User: The target is ribosome-binding factor A from Blattabacterium.

Target sequence: MDSIKNKKISSIFYTEIAEILHQEFNNENREGFLITLTKVCINPDMTFIKGYISIYPFIKENIFKKIRSKSGFYRKLLSKKLRYRVKKIPKLDFRLENSFSRKHLIE

Starting nanobody sequence: QLQLVESGGGLVQAGGSLRLSCTASGSGKMMGWFRQGPGKEREFVAVIIVSNGNTYYVDSVKGRFTISRDNAKNTLYLQMNSLKSEDTAVYYCAASLNYNPYDMDYWGKGTRVTVSS

Predicted complex (target, then binder):
Amino acid sequence: MDSIKNKKISSIFYTEIAEILHQEFNNENREGFLITLTKVCINPDMTFIKGYISIYPFIKENIFKKIRSKSGFYRKLLSKKLRYRVKKIPKLDFRLENSFSRKHLIE
Amino acid sequence: QLQLVESGGGLVQAGGSLRLSCTASGSGKMMGWFRQGPGKEREFVAVIIVSNGNTYYVDSVKGRFTISRDNAKNTLYLQMNSLKSEDTAVYYCAASLNYNPYDMDYWGKGTRVTVSS
């Protein structure tokens, strides 16, 4: 019951955060780097969301720092998109993930 | 439910060219080609973002392979030029409902490409 509700909420946030990052970086970025939101983790009381980021073909620290620095702006965008679908928008932050070492993603 | 059917695989000599096609019953947000060589893990080859046409390639195929899409036909292509024996693999078409190439939602059954010396 709580697991099903958590999966629905996580899917909503994953989809919208992925779209925001796509519009900010991938849609207008022609440099050959793909920025991917691989997953989101929401704590049980919905006070925080962690978005996990992979950057292909290799990690660009300046891009990751830019994403983190704009997390408050992204939270505002989420609030506008989701104000009638969820009760509150958790604080948003990001972490790097080594997706290329994860077997099921590449292999 | 999105259906993907690959075609165009076959036997080709090194240095040759081949074009793969993938007919899709719809579109995701991202489509791509993956491959699995003998005794190897499946690997990313190329992806295309459906909305804007931006493309991304694994380094080993850059300059040799071109991914493209015909929006009207819902058909994905992979033009493979200057083929090498290490390109021998089963090639899979895949689609994602988001922008995550590491967790594609739909997969085709694959088409075999063999590059002979």

Model: All structures and binding outcomes here are computed predictions, not laboratory measurements.

User: Numbering each chain sequentially, what does Tyr99→Glu in the binder do?

Model: It is predicted to impair binding. Tyr99, in the binder's CDR3 loop, hydrogen-bonds to Glu19 and rests against Glu19 and His22 on a target helix. The mutant has no reliable placement. Glutamate gives up the ring and would bring negative charge near target Glu19, both plausible costs. The starting design remains the current lead.

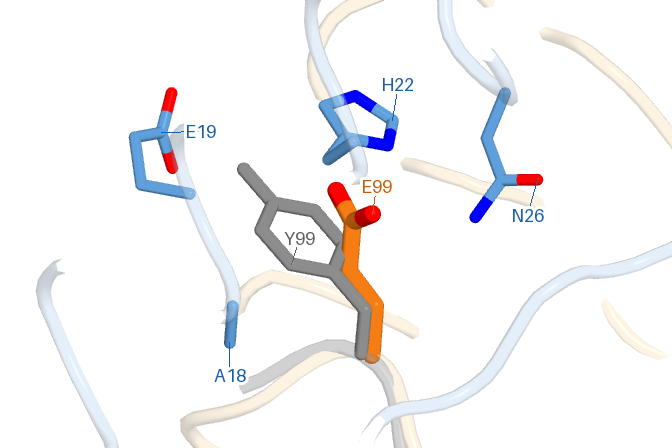
Tyr99→Glu is overlaid on the earlier pose, with the old side chain gray, the new one orange and target residues, including Glu19 and His22, blue. Dashes in these pictures mark polar contacts in a single prediction; the discussion ignores those that don't recur across predictions.

User: What about Asn52→Phe, Asn54→Asp and Tyr102→Thr together?

Model: Predicted binding is weaker. In the current lead, Asn52 and Asn54 of CDR2 hydrogen-bond to target Asn27 and the backbone of target Asn26, respectively, while Tyr102 lies against target Phe100. The mutant's pose is uncertain. Losing hydrogen-bond donors or aromatic packing could matter, but the effects cannot be separated.

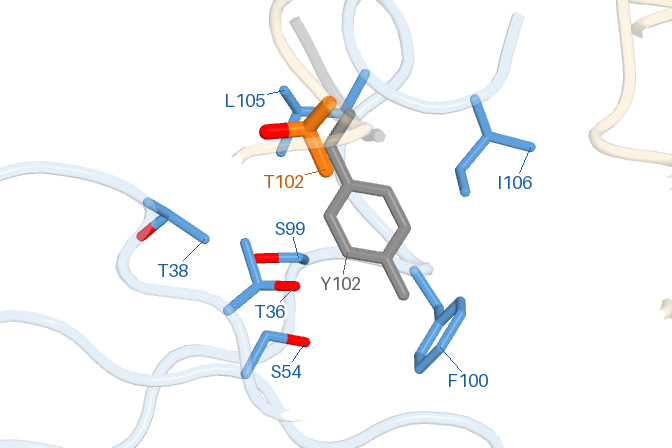
Tyr102→Thr is laid onto the earlier pose near target Thr36, Ser54 and Phe100.

User: How do Tyr56→Lys, Asn98→Asp and Asn100→Gln fare?

Model: The calculation disfavors them. Binder Tyr56 covers target Gly32, Phe33 and Leu34, where a loop runs into a strand, while Asn98 meets target Tyr14 and Asn100 meets target Thr36. A charged lysine may suit the nonpolar patch poorly, though three changes and no dependable pose leave the cause open.

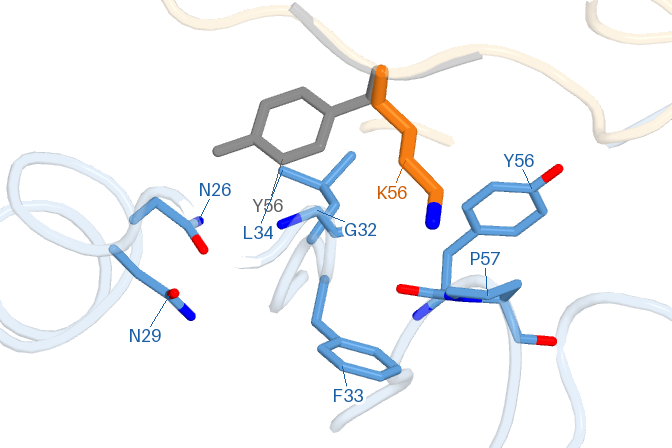
Tyr56→Lys is superimposed on the earlier pose beside target Gly32, Phe33 and Leu34.

User: And Asn98→Gln with Tyr99→His?

Model: The modelled interface deteriorates. Glutamine lengthens the side chain next to target Tyr14, and histidine offers a smaller ring to target Glu19 and His22. Either could spoil the fit, but the new contacts cannot be assigned with confidence.

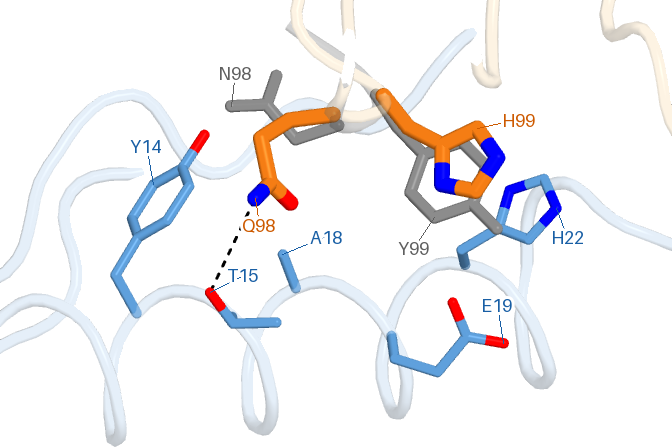
Tyr99→His and Asn98→Gln appear with target Tyr14, Glu19 and His22.

User: What happens with Tyr56→Pro alone?

Model: This mutant is inferior by the score, and its placement is unresolved. Proline removes the ring lying across target Gly32, Phe33 and Leu34. It also restricts the backbone and lacks an amide hydrogen, so the cost could come from lost packing or a distorted binder strand.

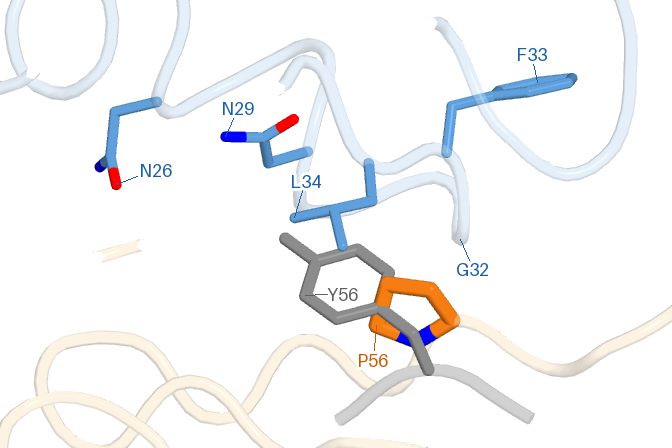
Tyr56→Pro is shown with target Gly32, Phe33 and Leu34.

User: Suppose Tyr56→Asn is combined with Asn98→Gln and Tyr99→Leu.

Model: That is predicted to impair binding. Both tyrosine rings go, one from the target's Gly32 to Leu34 stretch and one from its Glu19 and His22, and the neighbor of target Tyr14 changes too. Reduced packing is a reasonable guess, with no trustworthy pose to confirm it.

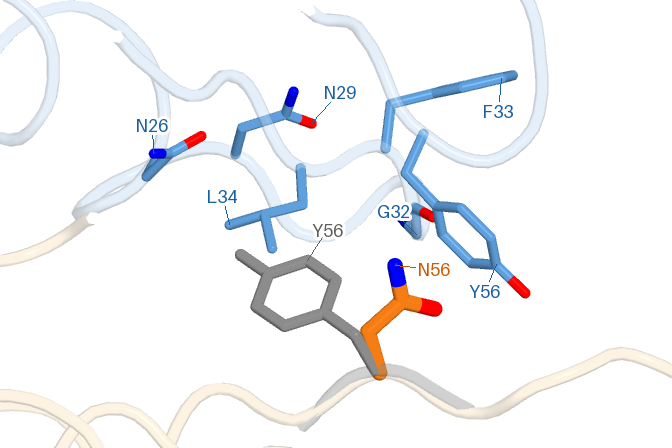
Tyr56→Asn is overlaid on the earlier pose near target Asn29, Phe33 and Leu34.

User: What do Asn98→Trp and Tyr99→Thr give?

Model: They give weaker predicted binding. Tryptophan could in principle stack on target Tyr14, whereas threonine is probably too short to reach target Glu19 as tyrosine does. No clear binding mode emerges, and the pair says little about tryptophan alone.

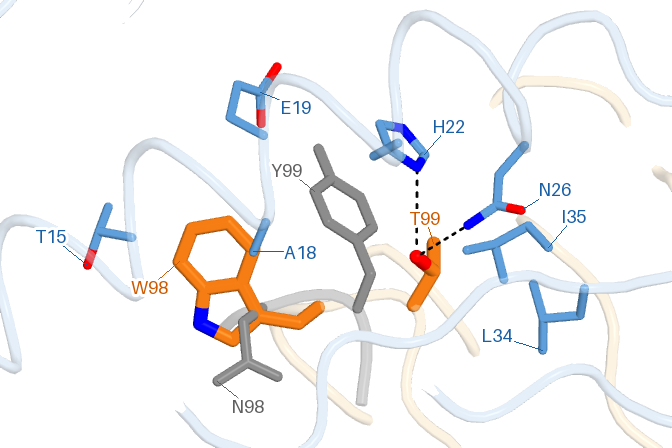
Tyr99→Thr and Asn98→Trp are drawn with target Thr15, Glu19 and His22.

User: How does Tyr99→His do by itself?

Model: It is disfavored by the calculation, even with binder Asn98 intact. The pose is uncertain, but the result suggests that an aromatic ring alone is insufficient. Tyrosine's length and hydroxyl may be what let it bond to target Glu19 while touching His22.

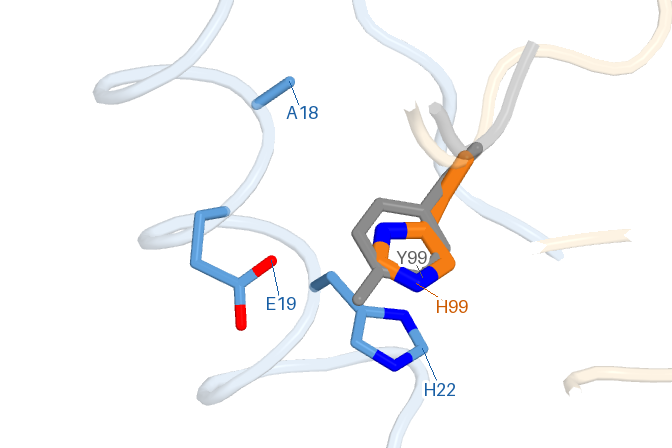
Tyr99→His is shown alongside target Ala18, Glu19 and His22.

User: What about Asn54→Gln plus Asn98→Val?

Model: By the score, this pair is inferior. Glutamine keeps the amide, but its extra carbon might misalign the hydrogen bond to the backbone of target Asn26. Valine puts a branched, nonpolar group where asparagine meets target Tyr14. Without a reliable pose, neither explanation can be singled out.

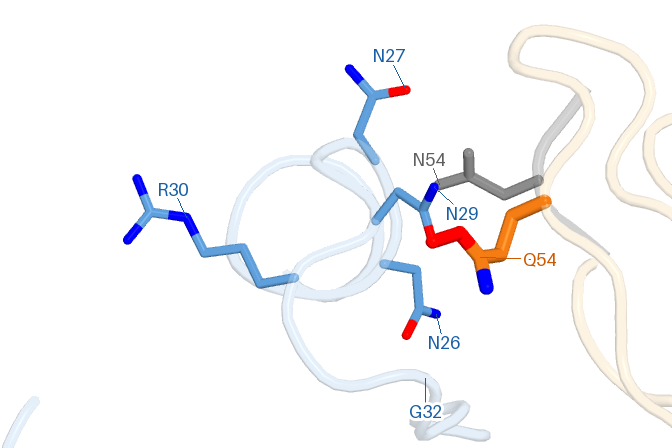
Asn54→Gln appears with target Asn26, Asn27 and Asn29.

User: And Tyr56→Phe with Tyr99→Leu?

Model: Predicted binding weakens, and the binder's position is unclear. Phenylalanine retains a ring for the patch around target Phe33, while leucine's side chain cannot hydrogen-bond to target Glu19. That makes position 99 the likelier cause, though the hydroxyl at 56 could also matter.

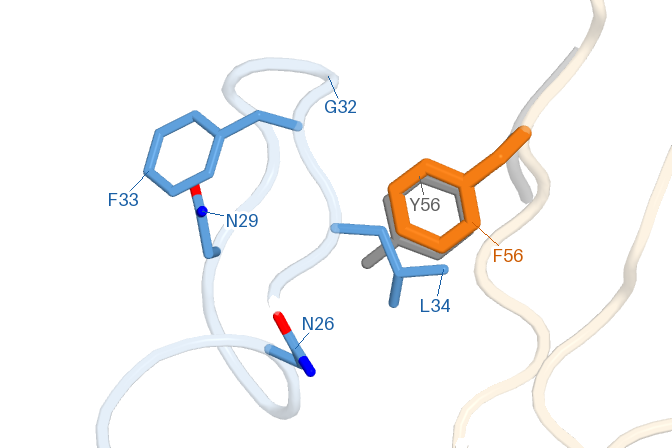
Tyr56→Phe is drawn with target Gly32, Phe33 and Leu34.

User: What is the effect of Tyr99→Thr alone?

Model: The modelled interface deteriorates, leaving no well-defined pose. Threonine has a hydroxyl but holds it close to the backbone. Taken with glutamate and histidine, this suggests that target Glu19 and His22 favor tyrosine's combination of ring, reach and hydroxyl.

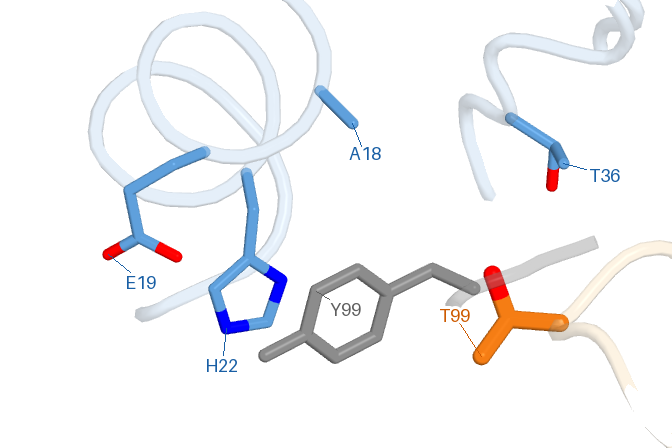
Tyr99→Thr is pictured with target Glu19, His22 and Thr36.

User: How about Asn52→Thr, Pro101→Leu and Tyr102→Leu?

Model: Predicted binding is much stronger, and this mutant becomes the current lead. Where Pro101 touches target Leu34 and Thr36, Leu101 reaches target Leu34, Tyr56 and Phe100. Leu102 keeps the contact with target Phe100 and adds Ser99. Thr52 gives up the hydrogen bond to target Asn27 and only grazes Asn26, and binder Asn54 loses its bond to the target backbone. Better filling of the hydrophobic patch may outweigh those polar losses, although no single substitution can take the credit.

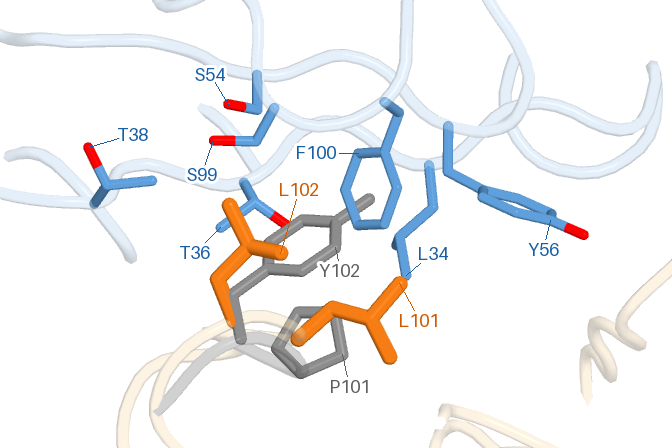
Tyr102→Leu and Pro101→Leu are shown with target Leu34, Tyr56, Ser99 and Phe100.

User: On that background, what does Tyr99→Asp do?

Model: It is predicted to impair binding severely. Tyr99 still bonds to target Glu19 and leans on His22 in the current lead, whereas the mutant cannot be placed reliably. Like the other single replacements, aspartate lacks the phenol group, and its charge may also repel Glu19.

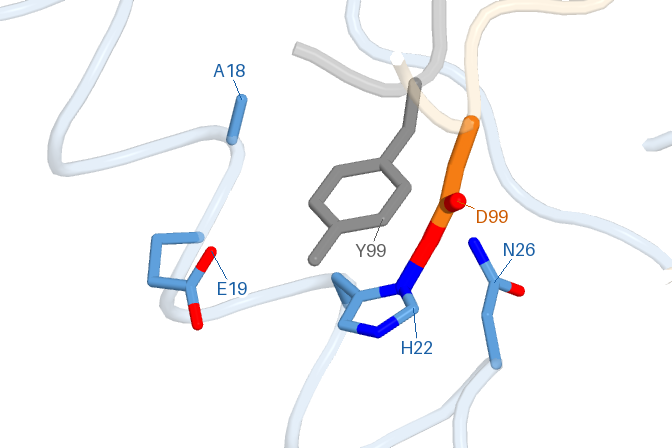
Tyr99→Asp appears with target Ala18, Glu19 and His22.

User: What about Tyr56→Leu and Tyr99→Val?

Model: The calculation strongly disfavors them. In the current lead, Tyr56 hydrogen-bonds to the backbone of target Asn29 and lies along Asn29, Gly32, Phe33 and Leu34. These aliphatic side chains can supply neither that bond nor Tyr99's bond to target Glu19, which may explain the absence of a convincing pose.

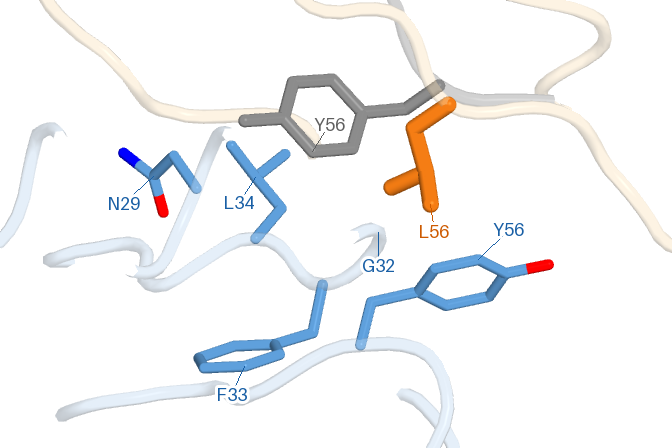
Tyr56→Leu is drawn with target Asn29, Gly32, Phe33 and Leu34.

User: How do Ser51→Asp, Asn100→Ile and Leu101→His compare with the current lead?

Model: They are far inferior by the score. Ser51 only brushes target His22, but Asn100 hydrogen-bonds to target Tyr14 and touches Thr36, and Leu101 occupies the hydrophobic patch. Isoleucine's side chain cannot make that bond, and histidine is more polar than leucine. The mutant's geometry is uncertain, so blame cannot be apportioned.

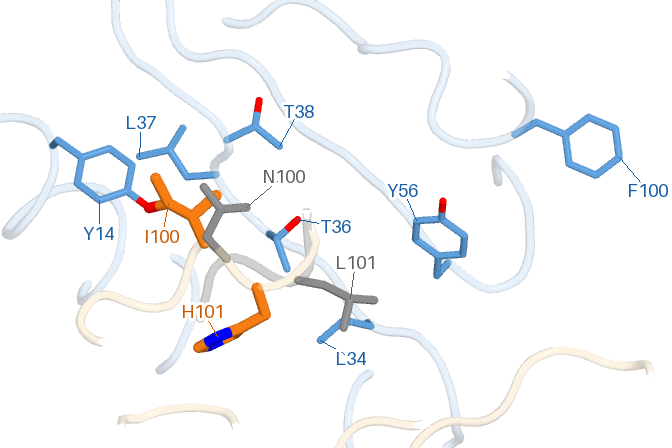
Asn100→Ile and Leu101→His are pictured with target Tyr14, Leu34, Thr36 and Tyr56.

User: And Ser51→Asp with Thr52→Asn?

Model: The modelled interface improves, and both substitutions pass into the current lead. Asp51 rests against target His22 and hydrogen-bonds to it, where serine hardly makes contact. The restored Asn52 skims target His22 as well as Asn26, and binder Leu102 gains contact with target Thr36. A carboxylate is a good partner for a histidine NH, so the new bond is a plausible reason, though the two changes are not separated.

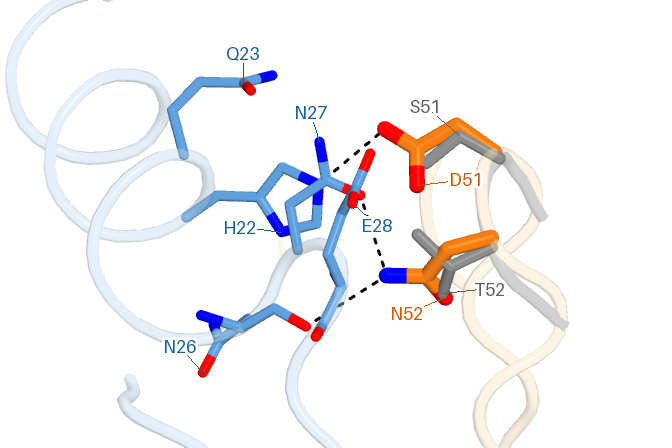
Thr52→Asn and Ser51→Asp are shown with target His22, Asn26 and Asn27.

User: What follows from Tyr99→Arg, Asn100→Gln and Leu101→Phe?

Model: Predicted binding is far weaker, with no dependable pose. In the current lead, Tyr99 hydrogen-bonds to target Glu19 and His22, Asn100 to target Tyr14, and the backbone of Leu101 to target Thr36. Arginine could in principle pair with Glu19, but reshaping three consecutive residues probably disrupts this network.

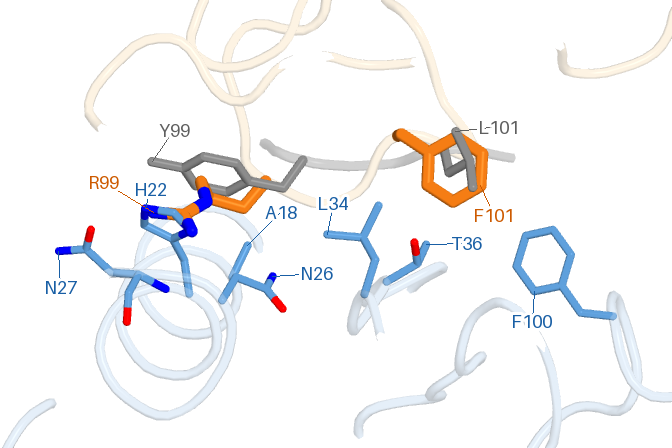
Leu101→Phe and Tyr99→Arg are laid onto the earlier pose near target His22, Leu34 and Thr36.

User: What about Asn98→Tyr, Leu101→Phe and Leu102→Tyr?

Model: The combination is predicted to impair binding, so the current lead stands. Tyr98 keeps the contact with target Tyr14 and adds Thr15. Tyr102 trades target Ser99 for Thr38, His104 and Ser54, hydrogen-bonding to the last, and binder Met30 now meets target Leu34. Phe101 retains target Leu34 and Tyr56 but loses Phe100 and its own backbone bond to target Thr36. The rigid ring may displace the loop, although with so many gains the contacts do not clearly explain the result.

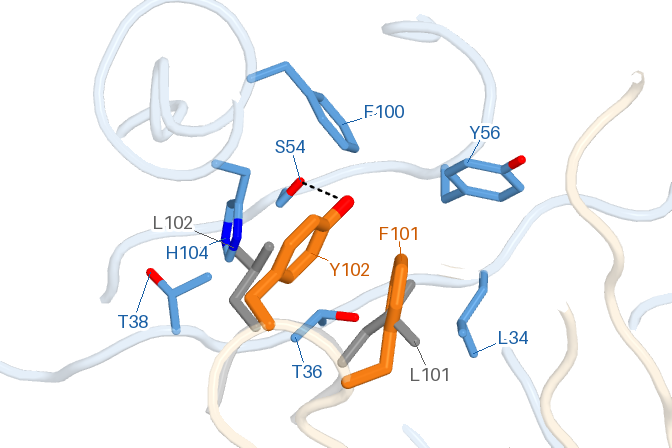
Leu102→Tyr and Leu101→Phe appear with target Leu34, Thr36, Ser54 and Tyr56.

User: And Leu102→Tyr alone?

Model: It is favored by the calculation and joins the current lead. Leucine touches target Thr36, Ser99 and Phe100, whereas tyrosine lies against Thr36, Ser54 and Ile106 and hydrogen-bonds to Ser54. The backbone of binder Tyr99 gains a bond to target Thr36, while Leu101 loses touch with target Phe100. A hydroxyl-bearing ring seems to suit this partly polar strand surface. The result also points to Asn98→Tyr, Leu101→Phe or both as the liability in the previous mutant.

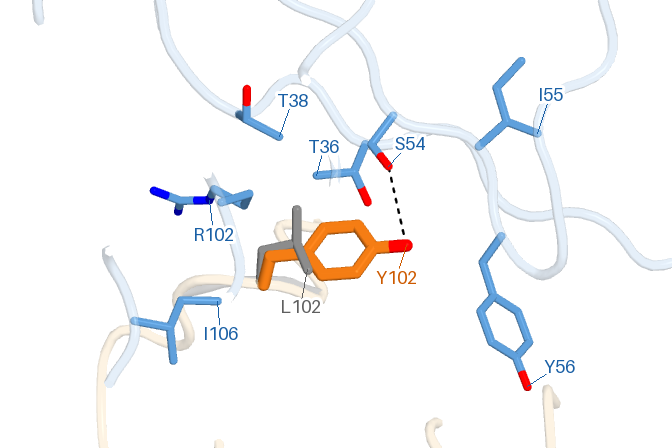
Leu102→Tyr is drawn with target Thr36, Ser54 and Ile106.

User: Which design ranks highest overall?

Model: The current lead does, with this sequence: QLQLVESGGGLVQAGGSLRLSCTASGSGKMMGWFRQGPGKEREFVAVIIVDNGNTYYVDSVKGRFTISRDNAKNTLYLQMNSLKSEDTAVYYCAASLNYNLYDMDYWGKGTRVTVSS

Its predicted binding is much stronger than the starting design's, and its interface is modelled with confidence. Positions 52 and 102 are back to their starting residues, so the net differences are Ser51→Asp and Pro101→Leu, neither of which is assessed alone.

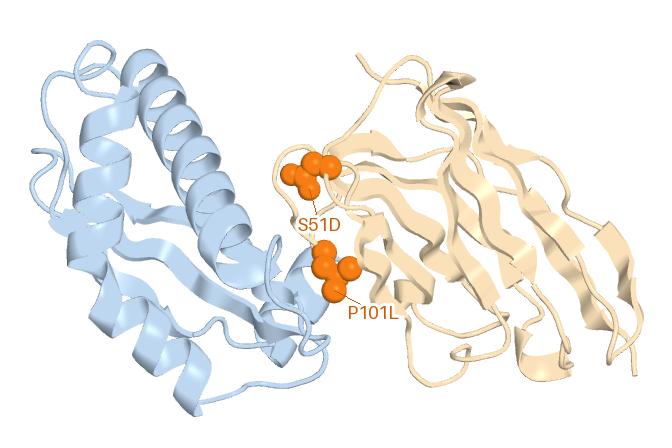
The whole complex shows the target in pale blue and the binder in pale orange, with the side chains from Ser51→Asp and Pro101→Leu as orange spheres.

User: What does this target want from a binder?

Model: The predictions favor a CDR3 that spans the target's helix and neighboring strands. Tyrosine at binder position 99, facing target Glu19 and His22, has the firmest support. Leucine at 101 suits the hydrophobic surface of target Leu34 and Tyr56, and tyrosine is preferred to leucine at 102, where it bonds to target Ser54. The backbones of 99 and 101 both bond to target Thr36, while the small amides of Asn98 and Asn100 bond to target Thr15 and Tyr14, respectively.

Around this core, the favored design has Asp51 as an acceptor for target His22, Asn52 and Asn54 bonding to target Asn27 and the Asn26 backbone, and Tyr56 covering target Gly32 to Leu34. Support for these comes mostly from combined substitutions. Binder Lys29 forms a salt bridge with target Glu19, and binder Phe44 and Tyr57 engage target Tyr56, though none of the three is varied.

The predictions argue against acidic or smaller residues at binder position 99 and proline at 56. More tentatively, they disfavor combinations that remove the ring at 56, replace the asparagines at 98 or 100, or put histidine or phenylalanine at 101.